Client: My target is a muconolactone isomerase domain-containing protein from a Planctomycetota bacterium. The site mixes acidic, basic and hydrophobic side chains across helices and a strand. How does a nanobody satisfy such mixed chemistry?

Target: MLFLLEVEVEHPPSGSMVKFLERVVQEWDAFQRLQDRGKILAGGKLSGRRGAAAILQVRGPEDADLLVASLPLFPHFTRISLTPLVDAEEARGNARRLLAVARRMQPDAPSESPSSQERG

Starting nanobody: QVQLVESGGGVVQAGGSLRLSCAASGSISSLSFMAWYRQAPGNVRRLVAAINSGGTETNYEDSVRGRFTISRDNAENTVSLQMNSLKPEDTAIYYCNVFARRGTWLRSEGSWGQGTQVTVSS

Predicted complex (target, then binder):
């Protein structure tokens, strides 16, 4: 099951910047391991913002939530969004079906004769 | 508003055991998971263990896998952490929290509590 993960990370916390940056490195190491295991299909740091986005391949919403909870930076996330996705092939199939229905409901829908389409 | 109270911490010798308990008061709709975190001196808070609302799935930090067991009691709205074979590096303040899903958002239902101190002496 596919999810769009979006997170925002707090402004640099009070305390040791070195310890925070060590945790950031651990976050990207964890990201790499999740990619190697096929749990993350793509993702990265948001350019110009404090945050990240990823496409998750997980068993369901509970699996997605527990994956996020395990991330090294989780205590520093200020916003966490997990949006389920319909994969692109399924979405295309649905759109083709909807288009076919919409064409049949037009006031002057074309006949199913192949020759009428060729004379356009 | 959810109130969280951790208990069960203490001082124990290496190789010993402790059982932590977390009582969550208040109404928790759309509960996603309950979790234990810990914070050692000079470090940031890290996940120790998490359990989903159904109790069917768990997640553990690698350093505690096989030694710690997270469990929940749905009737009493509590989460527990059984800690066996304790090591000095397990010394930390332990915190619980509960998280809920609201639409696409995953959120803590309450503030972090005071925590419970676990100290493992060698």
């Amino acid at each position: 099951m596919l999810f769009l993960l979006e997170v925002e990370v707090e402004h640099p916390p009070s305390g040791s910047m070195v310890k925070f940056l060590e945790r950031v490195v651990q976050e990207w190491d964890a990201f790499q391991r999740l990619q190697d295991r096929g749990k993350i299909l793509a993702g990265g740091k948001l350019s110009g913002r404090r945050g990240a986005a990823a496409i998750l391949q997980v068993r369901g919403p509970e699996d997605a939530d527990l994956l996020v909870a395990s991330l090294p930076l989780f205590p520093h996330f200020t916003r966490i969004s997990l949006t389920p996705l319909v994969d692109a092939e399924e979405a295309r199939g649905n759109a083709r079906r909807l288009l076919a229905v919409a064409r049949r409901m037009q006031p002057d829908a074309p006949s199913e004769s192949p020759s009428s389409q060729e004379r356009g | 508003q959810v109130q969280l109270v951790e208990s069960g911490g203490g001082v124990v010798q290496a190789g010993g055991s402790l059982r932590l308990s977390c009582a969550a008061s208040g109404s928790i709709s759309s509960l996603s998971f309950m979790a234990w975190y810990r914070q050692a001196p000079g470090n940031v808070r890290r996940l120790v263990a998490a359990i989903n609302s159904g109790g069917t799935e768990t997640n553990y930090e690698d350093s505690v896998r096989g030694r710690f067991t997270i469990s929940r009691d749905n009737a009493e709205n509590t989460v527990s952490l059984q800690m066996n074979s304790l090591k000095p590096e397990d010394t930390a303040i332990y915190y619980c929290n509960v998280f809920a899903r609201r639409g696409t958002w995953l959120r803590s239902e309450g503030s972090w509590g005071q925590g419970t101190q676990v100290t493992v002496s060698s």

Consultant: We can take it substitution by substitution, numbering each chain sequentially rather than by an antibody scheme. Every structure and binding effect here is computed, not measured.

Client: Is F33W, in CDR1, an upgrade over the starting design?

Consultant: No, it's a predicted downgrade. F33 rests against the target's helical D65, L66 and A69. With tryptophan, no reliable binding arrangement emerges, so the larger ring may be hard to accommodate in this design.

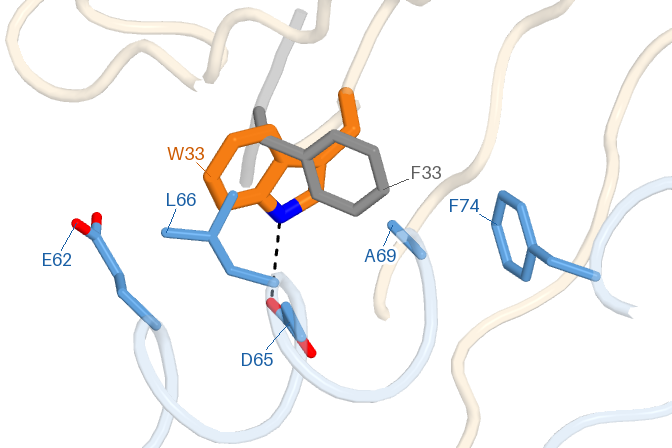
F33W near target E62, D65, L66, A69 and F74, with the old side chain gray, the new one orange and target residues blue. Here and below, any dashes link polar atoms that lie close in one sampled model; the text counts only contacts that most of the models share.

Client: What does E57R, in CDR2, do to binding strength?

Consultant: Predicted strength increases. E57 forms a salt bridge with target R59 but sits near the like-charged D63. Arginine reverses this, pairing with D63 and tolerating R59. A positive charge probably suits this acidic stretch of helix better. This becomes the working design.

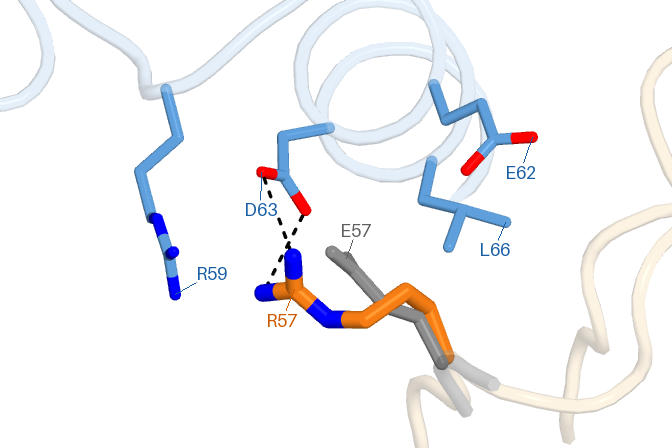
E57R with target R59, E62, D63 and L66.

Client: Is S32N with F99L an improvement or a regression?

Consultant: A large predicted regression. S32 in CDR1 hydrogen-bonds to target D65, and F99 in CDR3 lies against target F74. The variant cannot be placed with confidence. A bulkier residue at 32 or the lost aromatic pairing could be responsible, but this trial cannot separate them.

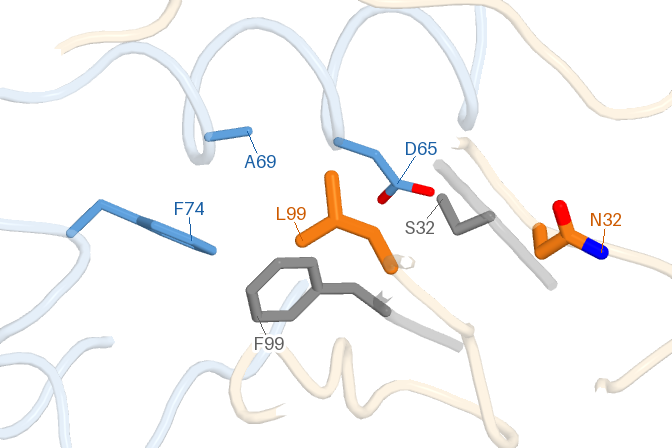
S32N and F99L with target D65, A69 and F74.

Client: Is the N52Q variant worse at binding than the working design?

Consultant: No, it is computed to be about equivalent. The longer CDR2 amide trades a hydrogen bond with target E62 for packing against it, while binder T104 gains contact with target L82. These changes may offset each other. N52 stays.

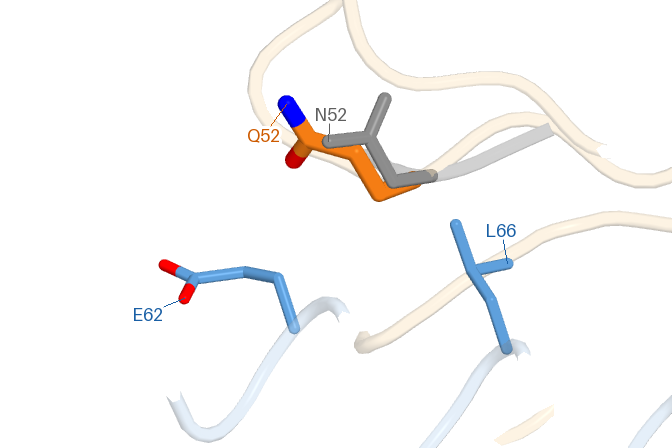
N52Q with target E62 and L66.

Client: Does I51P damage the interface?

Consultant: Yes, predicted binding suffers badly. I51 in CDR2 has no lasting contact with the target, yet the variant has no dependable pose. Proline restricts the backbone and lacks an amide hydrogen, so it may distort the support for CDR2.

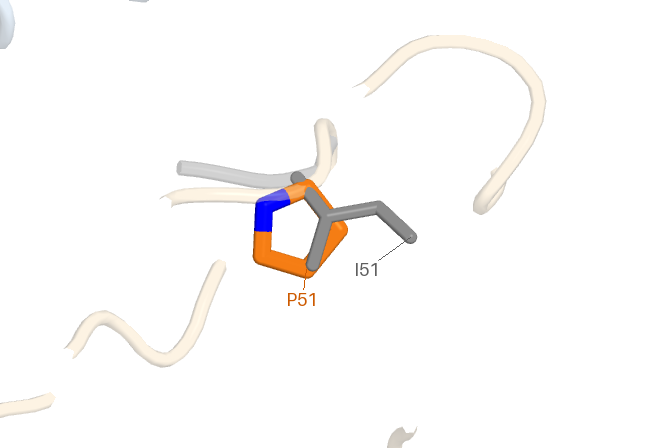
I51P, with no target residue close enough to draw.

Client: Does S32E bind more or less avidly?

Consultant: Far less avidly, by prediction. Serine's hydrogen bond to target D65 gives way to an uncertain pose. Glutamate would put a longer, negative side chain beside that aspartate, so repulsion or crowding is plausible.

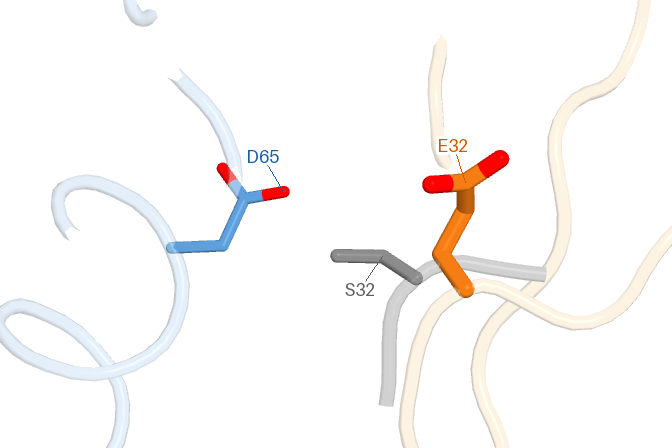
S32E laid onto the earlier design's pose, beside target D65.

Client: Is R57D with N59D an upgrade?

Consultant: No, it's a steep predicted downgrade. In the working design, R57 pairs with target D63 and binder N59 hydrogen-bonds to the backbone of target L66. The variant finds no convincing placement. Two new carboxylates near an acidic helix probably repel it, though neither is tested alone.

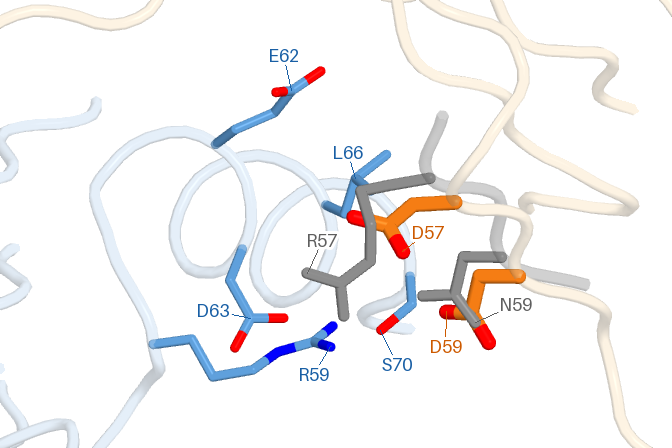
R57D and N59D with target R59, E62, D63, L66 and S70.

Client: What is the impact of F33W on the present working design?

Consultant: Predicted binding strength increases, and W33 is kept. F33 touches target D65, L66, A69 and F74, whereas tryptophan lies against E62 and L66. Binder R57 gains a salt bridge to E62, binder N59 packs against L66, and several framework contacts shift, with R46 no longer near the like-charged target R23. Only E57R distinguishes this from the first trial, so tryptophan's benefit seems to depend on that arginine.

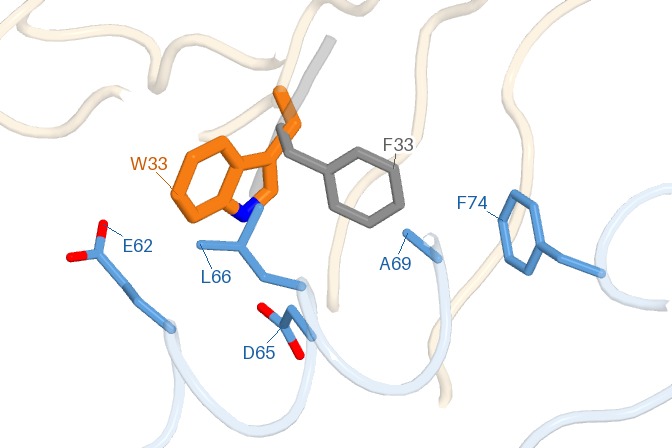
F33W with target E62, D65, L66, A69 and F74.

Client: Is N52F with R101I an improvement or a regression?

Consultant: A severe regression in the prediction. N52 hydrogen-bonds to target E62. R101 in CDR3 forms a salt bridge with target D65, hydrogen-bonds to the P61 and L82 backbones, and leans on L82. Neither hydrophobic replacement can supply those polar bonds, and no trustworthy pose remains. The blame cannot be divided here.

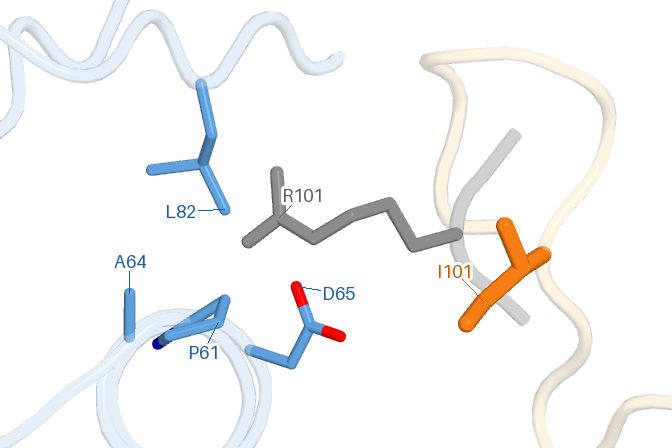
R101I with target P61, A64, D65 and L82.

Client: Is T104W, in CDR3, worse at binding?

Consultant: Yes, it is predicted to be worse. The backbone hydrogen bond to target L82 survives, but packing moves from target T83 to P84. Binder F99 leaves target F74 for D65, while binder W112 meets F74. The bulky ring may shift how the loop sits.

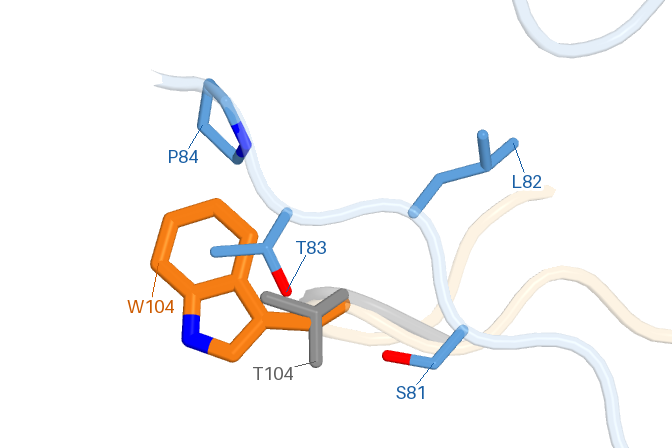
T104W with target S81, L82, T83 and P84.

Client: Does L31N with W105R damage the interface?

Consultant: No, the pair is expected to benefit binding, and both join the working design. Position 31 in CDR1 makes no consistent contact either way. In CDR3, W105 covers target R79, I80 and S81, while arginine packs against R79 despite their like charges. Binder R57 also gains packing on target E62. These contacts don't readily explain the gain, and neither substitution can claim it alone.

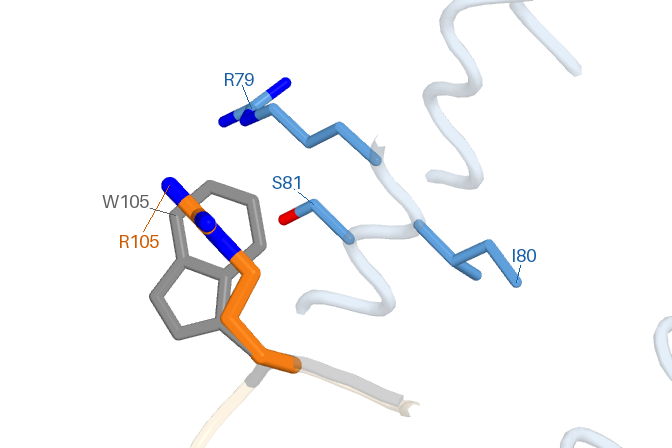
W105R with target R79, I80 and S81.

Client: Does T104G bind more or less avidly?

Consultant: Less avidly, as modelled. Glycine keeps the backbone bond to target L82 but gives up threonine's packing on L82 and T83, and binder R101 loses its hydrogen bond to the L82 backbone. Without a side chain here, the loop may be too flexible.

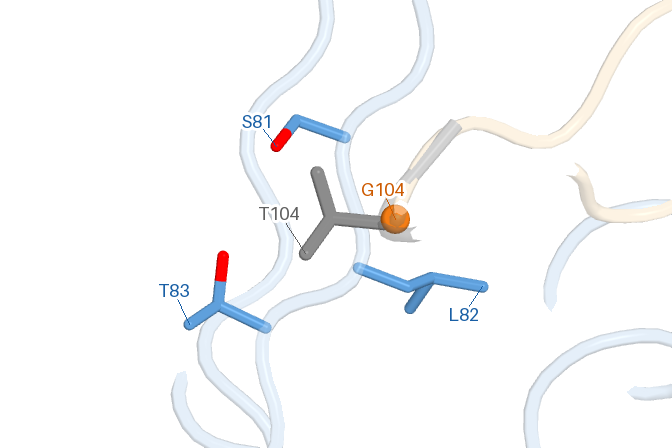
T104G with target S81, L82 and T83.

Client: Is R101N an upgrade?

Consultant: No, it's a computed downgrade. Asparagine still touches and hydrogen-bonds to target D65, but the salt bridge and the contacts with target L82 disappear. Binder T104 also loses target T83. Arginine's charge and reach apparently let it link helix and strand.

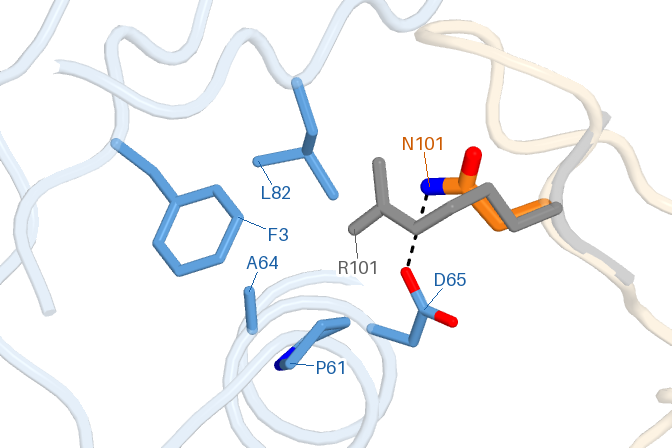
R101N with target F3, P61, A64, D65 and L82.

Client: How does T104N with S108L affect binding strength?

Consultant: Predicted strength increases, and both are carried forward. N104 keeps the backbone bond and packing with target L82, though it lets go of T83. Further along CDR3, S108 has no stable contact, whereas leucine reaches target F74. That hydrophobic contact is a plausible contributor, but neither substitution is isolated.

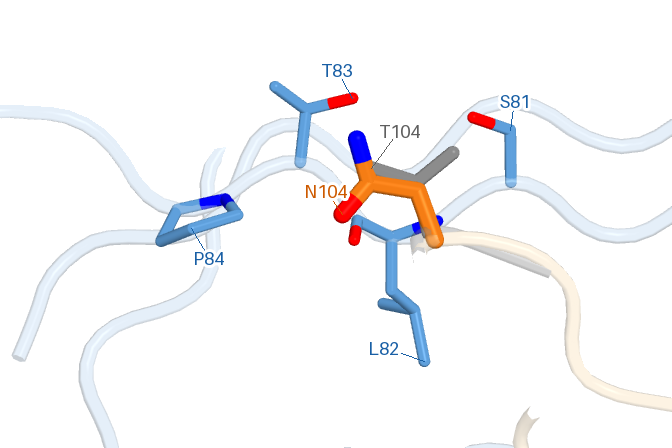
T104N with target S81, L82, T83 and P84.

Client: Is R101L an improvement or a regression?

Consultant: A major predicted regression, with no well-defined pose. Leucine can replace neither arginine's salt bridge to target D65 nor its hydrogen bond to the L82 backbone. Hydrophobic bulk alone seems insufficient here.

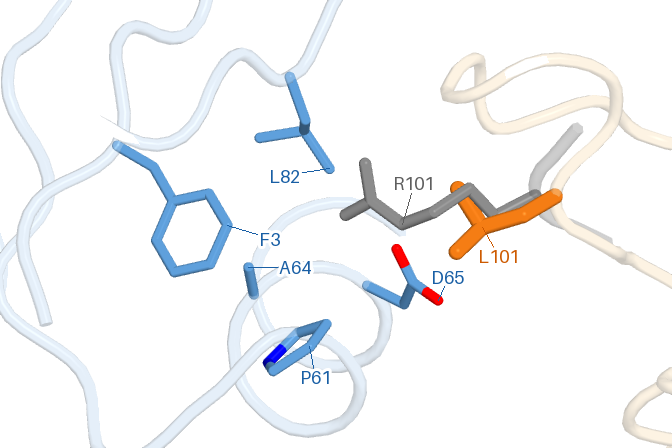
R101L with target F3, P61, A64, D65 and L82.

Client: Is R101N with L108Y worse at binding?

Consultant: Yes, it is predicted to be far worse. N101 again keeps a hydrogen bond to target D65 without the salt bridge or L82 contacts. Tyrosine, like leucine, touches target F74. Elsewhere, binder Y37 loses its bond to the target's A69 backbone, L106 loses target L82, and R57 loses its salt bridge to E62 and nears target R59. R101N is unfavorable alone in an earlier design, but tyrosine's share is unknown.

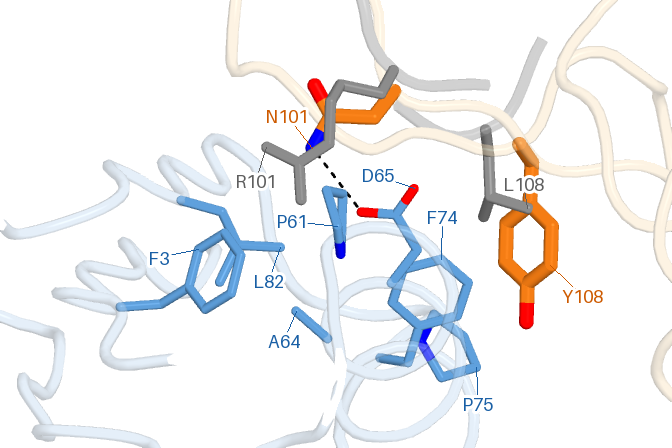
R101N and L108Y with target F3, P61, A64, D65, F74, P75 and L82.

Client: Which design comes out best overall?

Consultant: The one carrying L31N, F33W, E57R, T104N, W105R and S108L. Its modelled interface is confident, and its predicted binding is far better than the start's.

Final nanobody: QVQLVESGGGVVQAGGSLRLSCAASGSISSNSWMAWYRQAPGNVRRLVAAINSGGTRTNYEDSVRGRFTISRDNAENTVSLQMNSLKPEDTAIYYCNVFARRGNRLRLEGSWGQGTQVTVSS

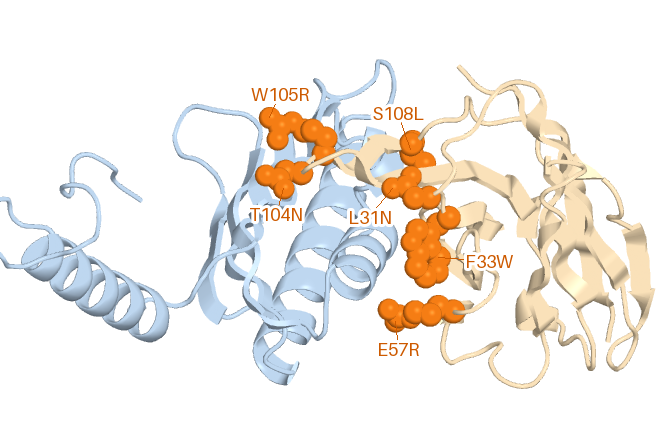
The final complex, with the target pale blue, the binder pale orange and side chains that differ from the start as orange spheres.

Client: So what does this target want from a binder?

Consultant: The predictions favor positive charge along the acidic helix: binder R57 against E62 and D63, and R101 linking D65 to L82. They favor a small polar residue at 32, an amide at 52 near E62 and, with R57 present, tryptophan at 33 against E62 and L66.

Binder Y37, F99 and L108 supply aromatic and aliphatic surface around target F74. In CDR3, positions 104 and 106 pair their backbones with target L82 and I80, with a modest side chain such as threonine or asparagine preferred at 104, and L106 packing across helix and strand.

The predictions argue against acidic residues facing the acidic helix, proline at 51, glycine or tryptophan at 104, and shorter, uncharged replacements for R101.